Engineer: What surface of the target does the binder cover?

Analyst: A patch of β-strands and neighbouring loops on a DUF6984 domain-containing protein from Hyphomicrobiales, with a mix of charged, aromatic and aliphatic side chains. Every structure and binding effect here is a computational prediction, not an experimental measurement.

Engineer: The target's sequence is: MTTSGPWRALEPGEAAVLDHLLATDFPGRAELQAQARSALVCRIDREGSLRFQTEEPRAQVRGRVPVEGRYHDDRTSAEPHRPAVNLLLHVIEGRLHELEVYKDDGSDILIGPYEVPLAEIEVSAN

The starting design, an 81-residue minibinder, is: MSEEFEELLRDGSAIEELVRELEESKDDAESVRIIRQFVREHRLSRDEQKELLRRIAPKVEAYMRERLEYYARASGLPDDV

Co-folded model of the target and the binder:
């Protein structure tokens, strides 16, 4: 079965988030940055998760999620355990595979990942 | 699908433990927490989460399938992909 859904270039907001995640140093980052420049994507869920189709070069990463982002989409709450939105960059066989977007408790995301100020997204290498 | 996920399915022991924990859960909220913990422990992508649910559905009691669907909705997994 042919993949449904149109493959397209990253939108500016999507590219900005990906660049933000890849700004953190980790093994394989340079290769993933190269892949990102020509990547094709499609949206795979309502939260904004992206599936990638990329070219060489392959990256050598330590694990399947070398970098992730996290932000609180409810800026009016100070609760220390409030659910956050997570951005996990999945790399499989050395290629960008998926940018997974999910909120801890599955509730509606109030400010999407491509609309939140980049400075609000805390990035961690794994 | 990653090779790690394919091996997880092939080996099957973690899947059988997940099924056992789900069938012991008291309510929808506990079932969702159990699945979430498994997903985060093994770092499953959205595609892998959907495949996980597909693989465990026939292994659980019929009433549990509604809880799997509840997890999918609560986690924002796509209904149509």
């Amino acid at each position: 079965m042919t993949t449904s859904g149109p493959w397209r270039a990253l939108e500016p907001g999507e590219a900005a988030v990906l660049d933000h995640l890849l700004a953190t140093d980790f093994p394989g980052r340079a290769e993933l940055q190269a892949q990102a420049r020509s990547a094709l994507v499609c949206r795979i869920d309502r939260e904004g998760s992206l599936r990638f189709q990329t070219e060489e070069p392959r990256a050598q990463v330590r694990g399947r999620v070398p970098v992730e982002g996290r932000y609180h989409d409810d800026r009016t709450s100070a609760e220390p355990h409030r659910p956050a939105v997570n951005l996990l960059l999945h790399v499989i066989e050395g290629r960008l595979h998926e940018l997974e977007v999910y909120k801890d408790d599955g509730s509606d995301i109030l400010i999407g990942p491509y609309e939140v100020p980049l400075a609000e997204i805390e990035v961690s290498a794994n | 699908m990653s090779e790690e996920f394919e091996e997880l399915l092939r080996d099957g022991s973690a899947i059988e433990e997940l099924v056992r924990e789900l069938e012991e859960s008291k309510d929808d909220a506990e079932s969702v927490r159990i699945i979430r913990q498994f997903v985060r422990e093994h770092r499953l992508s959205r595609d892998e989460q959907k495949e996980l649910l597909r693989r465990i559905a026939p292994k659980v009691e019929a009433y549990m399938r509604e809880r799997l669907e509840y997890y999918a909705r609560a986690s924002g997994l796509p209904d149509d992909v």

The first step makes two replacements in the binder, E4D and S45P. Would I regret ordering that, binding-wise?

Analyst: No, predicted binding improves greatly, and this becomes the baseline. The starting design has no reliable placement on the target. Now P45, in the loop before helix 4, rests against the target's H90, H97 and E98, while D4 in helix 1 grazes its R64. Proline may stiffen the loop while offering a compact packing surface, though this step cannot divide the credit.

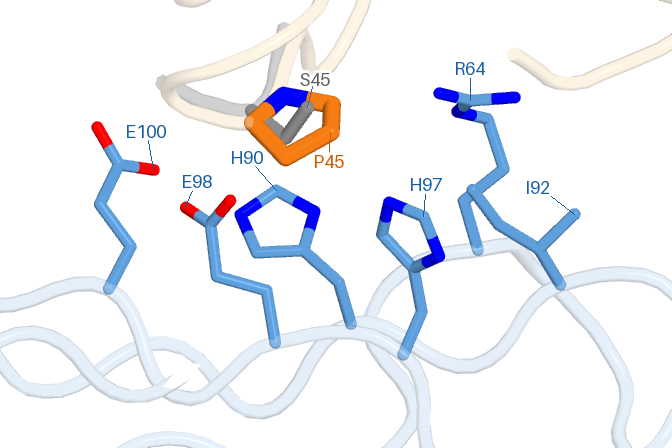
S45P near the target's H90, H97 and E98, with the old side chain gray, the new one orange and target residues blue. Only one of the repeated predictions is pictured each time, with dashes for its possible hydrogen bonds; the text counts only contacts that most of the models share.

Engineer: Will the target be bound less tightly after P45T?

Analyst: Yes, far less tightly in the prediction, so P45 stays. Its packing against the target's H90, H97 and E98 gives way to an uncertain placement of the whole binder. Threonine is similar in size but lacks the ring that restrains the backbone, which suggests that shape and rigidity matter here.

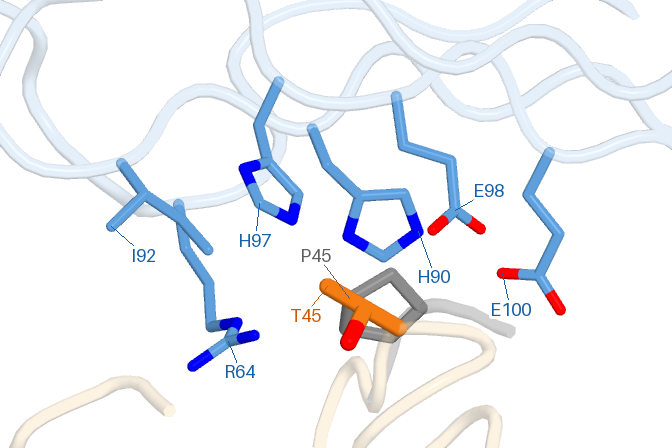
P45T with the target's H90, I92, H97 and E98.

Engineer: Sort R46A with D47A into a bin: stronger binder, weaker binder or no change.

Analyst: A much weaker binder, as modelled. At the start of helix 4, R46 forms salt bridges with the target's D45 and E100 and packs against its I44 and E98, while the binder's D47 hydrogen-bonds to the target's H97. Alanines can make none of those polar side-chain contacts, and no dependable complex emerges. Either loss could be responsible.

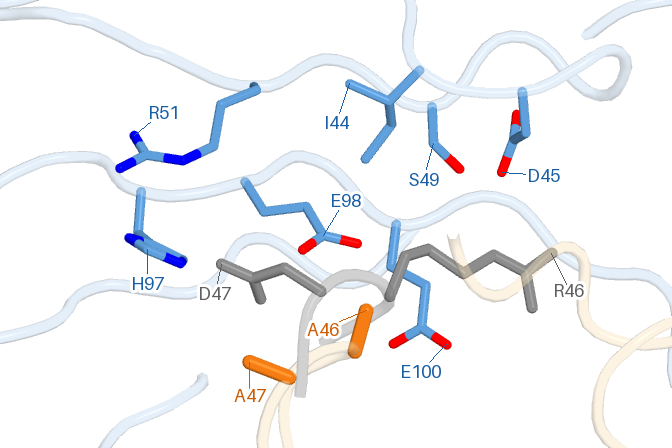
R46A and D47A with the target's I44, D45, H97, E98 and E100.

Engineer: Does R43Y with D47H disrupt association with the target?

Analyst: Yes, predicted association is badly disrupted, with no convincing placement. The binder's loop residue R43 lies against the target's R64 and V65, makes a backbone hydrogen bond to R64 and forms a salt bridge with E68. Tyrosine cannot supply that charge. Histidine at 47 also changes the partner of the target's H97, so the causes are entangled.

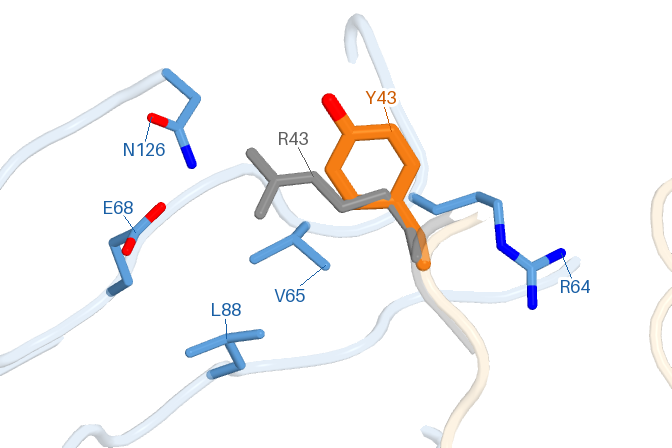
R43Y laid onto the earlier design's pose, with the target's R64, V65 and E68.

Engineer: Is S2D an order I'd regret?

Analyst: Not really; computed binding is about the same, and the baseline keeps S2. Near the binder's N-terminus, serine hydrogen-bonds to the target's R64 and touches I92. Aspartate keeps the I92 contact and makes a salt bridge with R64, but sits near the target's negative E93. The attraction and repulsion may roughly cancel.

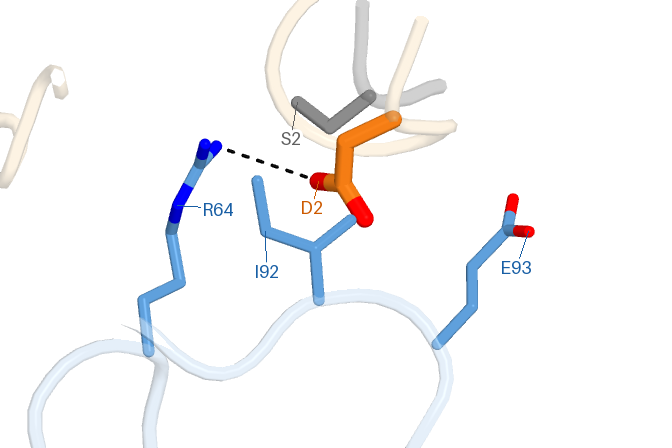
S2D with the target's R64, I92 and E93.

Engineer: Do R46H and E69L loosen the hold on the target?

Analyst: No, the predicted hold is tighter, and both join the baseline. H46 gives up arginine's salt bridges and its hydrogen bond to the backbone of the target's V101. It still packs against I44 and E98, keeps the backbone hydrogen bond to E98, and hydrogen-bonds to D45 and E98. A compact polar ring may suit this acidic spot. Position 69 has no lasting target contact either way, but leucine could stabilize helix 5, so neither replacement gets sole credit.

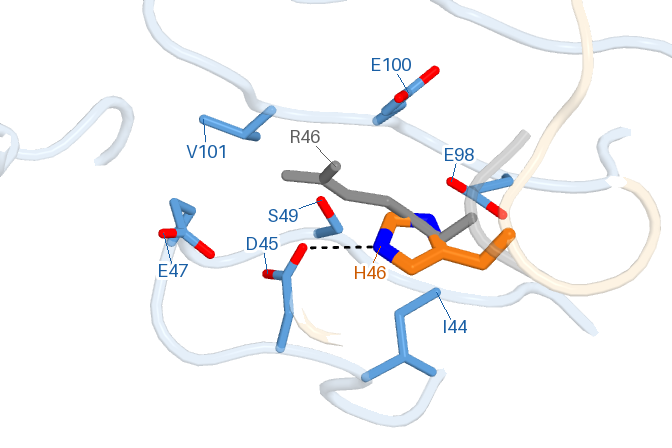
R46H with the target's I44, D45, E98 and E100.

Engineer: Which bin for R43F with D47E: stronger, weaker or unchanged?

Analyst: Much weaker, by prediction. F43 still lies against the target's R64 and V65, but loses the E68 salt bridge and the backbone hydrogen bond. The binder's E47 keeps the hydrogen bond to H97 and, like aspartate, sits near the negative E98. Elsewhere, the binder's R40 picks up E68 and its P45 loses E98, among other shifts. Losing R43's polar contacts is a plausible cause, though not an isolated one.

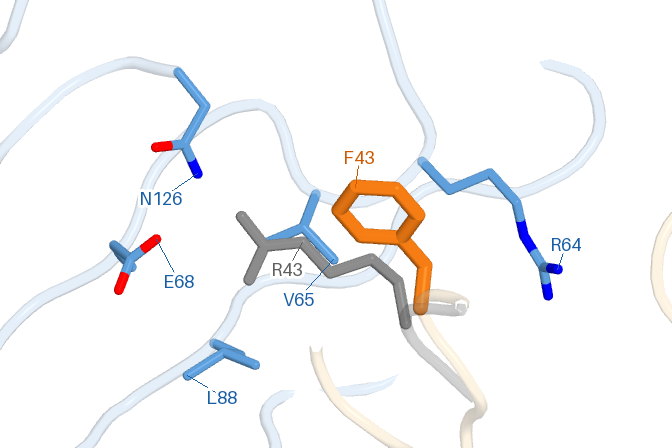
R43F with the target's R64, V65 and E68.

Engineer: Does R40E interfere with association?

Analyst: Yes, severely in the model, which no longer settles on a complex. R40, in helix 3, forms a salt bridge with the target's E100 and packs against Y102. Glutamate would put a negative charge opposite E100, probably turning attraction into repulsion. As a lone replacement, it shows directly that this position matters to the prediction.

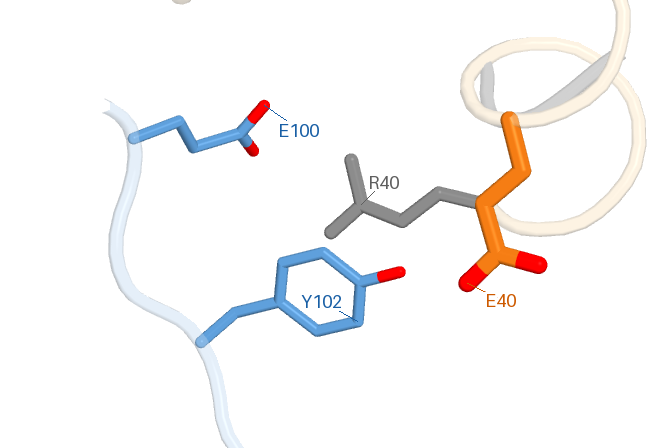
R40E laid onto the earlier design's pose, with the target's E100 and Y102.

Engineer: Would I be sorry to order F5H with P45L?

Analyst: Probably; expected binding falls sharply and the placement becomes uncertain. F5 only brushes the target's R64, so any role it has may lie in supporting helix 1. P45 packs against the target's H90, H97 and E98. Leucine is hydrophobic but bulkier and more flexible, so the result fits a need for proline's ring, although F5H may contribute.

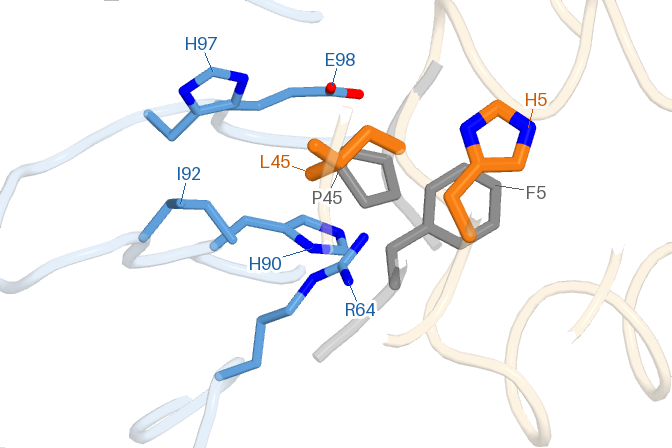
P45L and F5H with the target's R64, H90, H97 and E98.

Engineer: Is the target held less tightly after G76E?

Analyst: Yes, far less tightly as computed, with no trustworthy placement. G76, in a loop near the binder's C-terminus, just touches the target's I44 and D45. Glutamate would add bulk and negative charge beside that aspartate, and the loop may need a backbone shape that glycine adopts easily. A faint contact does not guarantee spare room.

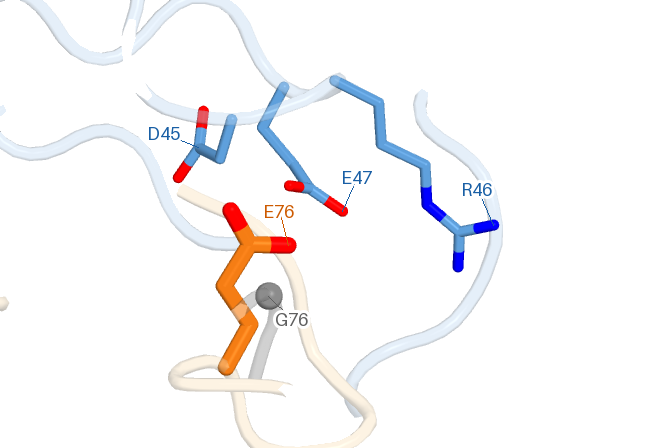
G76E laid onto the earlier design's pose, with the target's D45, R46 and E47.

Engineer: Stronger, weaker or no change for P45T with H46K?

Analyst: A far weaker predicted binder. K46 forms salt bridges with the target's D45 and E47 and hydrogen-bonds to S49, but gives up histidine's packing against I44 and E98. T45 touches the target's H90 and E98 but not H97, which also loses its hydrogen bond from the binder's D47. P45T is already costly alone, so lysine may not be to blame, but its salt bridges do not rescue the design.

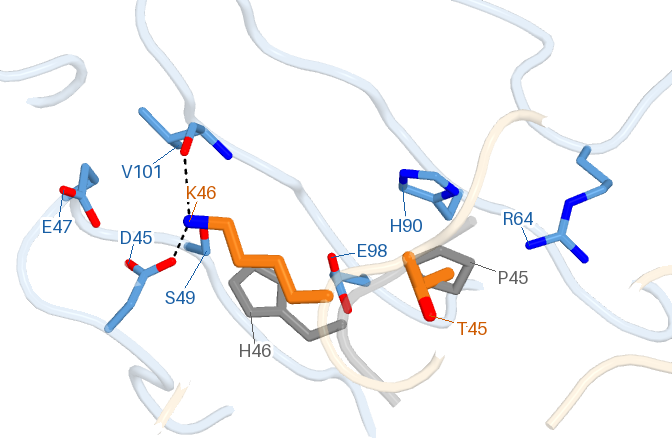
H46K and P45T with the target's D45, E47, S49, H90 and E98.

Engineer: Do E3Y and L44D upset the association?

Analyst: Yes, modelled association suffers greatly, and the binder has no clear position. E3 in helix 1 makes no persistent target contact. L44 lightly touches the target's R64, H90 and E100 from the loop between the binder's R43 and P45. Aspartate there could undo hydrophobic support for that loop or repel E100, though tyrosine's part is unknown.

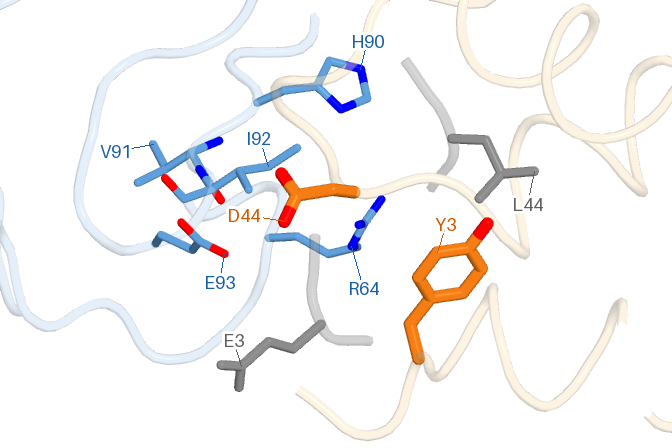
L44D and E3Y laid onto the earlier design's pose, with the target's R64, H90, I92 and E93.

Engineer: Would I regret ordering F5W with D47A?

Analyst: Probably; predicted binding is far worse, with no reliable complex. Tryptophan enlarges a residue that only skims the target's R64, and alanine removes the hydrogen bond to its H97. Alanine also removes the like charge near the target's E98, but any relief is not enough. Either replacement could cause the drop.

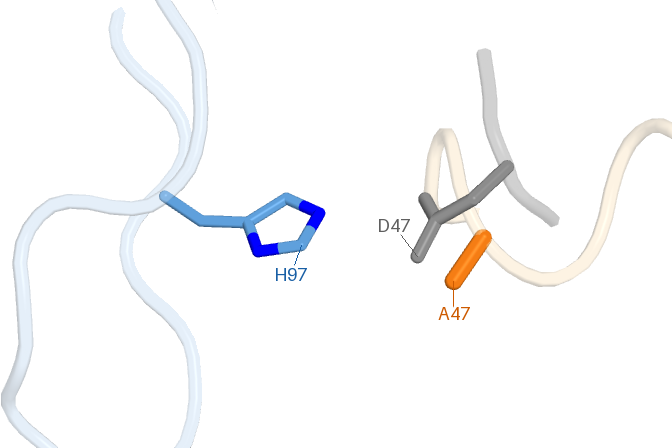
D47A with the target's H97.

Engineer: Will binding be looser after H42W and H46R?

Analyst: Yes, much looser in the prediction. At the end of helix 3, W42 grazes the target's R64 just as histidine does. R46 keeps the packing against I44 and E98 and forms a salt bridge with D45, but lacks histidine's side-chain hydrogen bond to E98. The binder's S2 also loses the target's I92. These modest changes don't explain so large a drop, and tryptophan's bulk may share the blame.

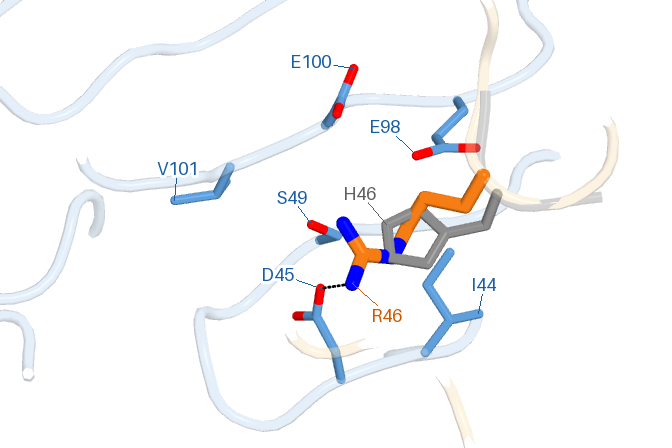
H46R with the target's I44, D45, E98 and E100.

Engineer: How would you bin D4E with L44V?

Analyst: Much weaker, as computed, with no settled placement. D4 lightly touches the target's R64, and L44 its R64, H90 and E100. Both replacements look conservative, but glutamate moves the charge outward, while valine is shorter and branches next to the backbone. Exact geometry may matter at either site; these faint contacts cannot say which.

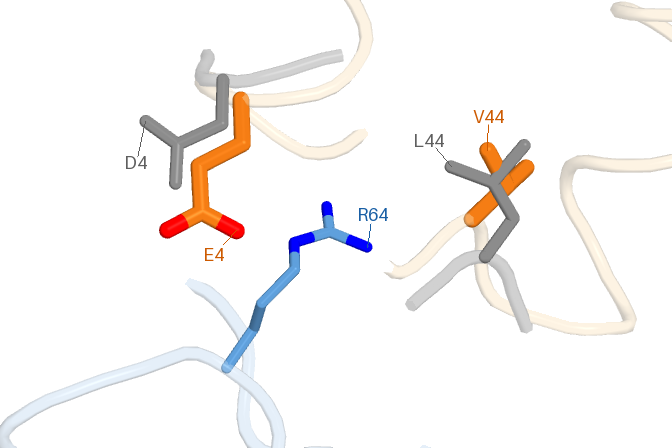
L44V and D4E laid onto the earlier design's pose, with the target's R64.

Engineer: Does S2G disrupt association?

Analyst: No, predicted association is promoted, and G2 enters the baseline. Serine's hydrogen bond to the target's R64 and its packing against I92 give way to glancing contacts with R64, I92 and E93. Meanwhile the binder's P45 gains packing against I92. Removing the side chain may let the loop settle closer, whereas serine and aspartate both occupy I92 themselves.

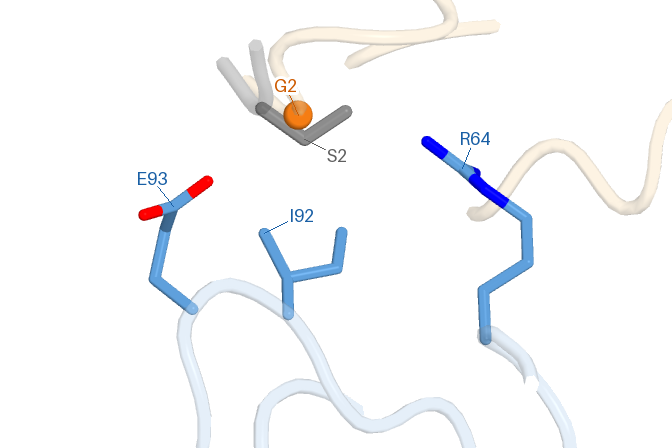
S2G with the target's R64, I92 and E93.

Engineer: Is R40W with L44R something I'd regret ordering?

Analyst: Probably; modelled binding is far worse and the complex becomes uncertain. In this baseline, R40 forms a salt bridge with the target's E100 and both packs against and hydrogen-bonds to Y102. Tryptophan might pack but cannot pair with the charge. Arginine at 44 replaces leucine's light contacts with a positive charge near the target's R64. Both could hurt.

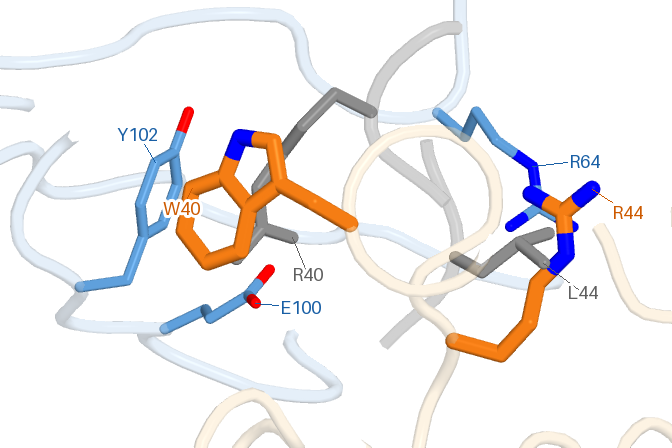
R40W and L44R laid onto the earlier design's pose, with the target's R64, E100 and Y102.

Engineer: Will the target be bound less tightly after D79E?

Analyst: No, about equally tightly by prediction, so the baseline keeps D79. Neither residue makes a lasting target contact from the binder's C-terminal tail, and the charge is unchanged.

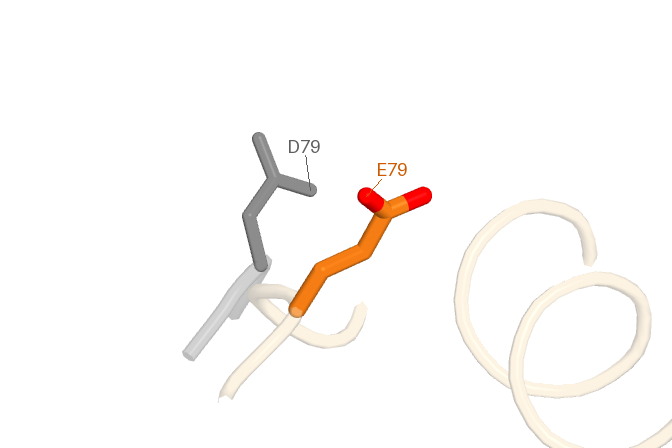
D79E, with no target residue close enough to be drawn.

Engineer: Which design comes out best overall?

Analyst: The one carrying S2G, E4D, S45P, R46H and E69L. It has a confidently modelled interface and far better predicted binding than the start. Its sequence is: MGEDFEELLRDGSAIEELVRELEESKDDAESVRIIRQFVREHRLPHDEQKELLRRIAPKVEAYMRERLLYYARASGLPDDV

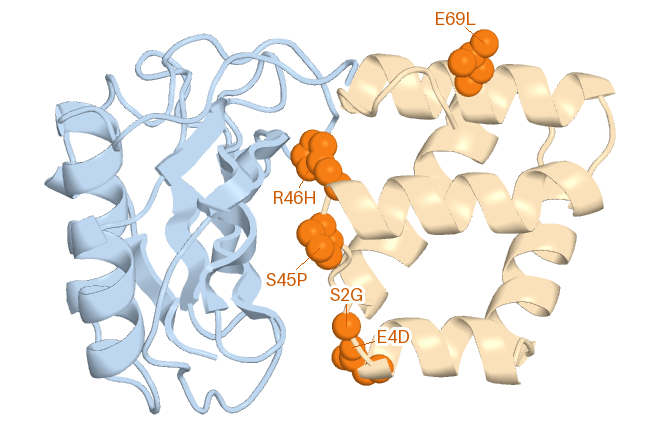
The final complex, with the target pale blue, the binder pale orange and side chains that differ from the start as orange spheres.

Engineer: So what does this target want from a binder?

Analyst: The predictions favor proline at binder position 45, against the target's H90, I92, H97 and E98. They favor arginine at 40 for the target's E100 and Y102, and at 43 for its E68, R64 and V65. The best design has a compact polar histidine at 46 against the target's I44, D45 and E98, and aspartate at 47 hydrogen-bonding to H97. Its D4 and E48 form salt bridges with the target's R64, and its Q49 hydrogen-bonds to E100. Glycine is favored at 2, apparently to leave room.

The clearest things to avoid are threonine at 45 and glutamate at 40 or 76. Keeping F5, H42 and L44 also looks prudent, although the evidence for them, as for positions 4, 43, 46 and 47, comes only from paired replacements. Overall, the predictions favor a precisely shaped loop flanked by matched charges, and an added salt bridge is no guarantee of improvement.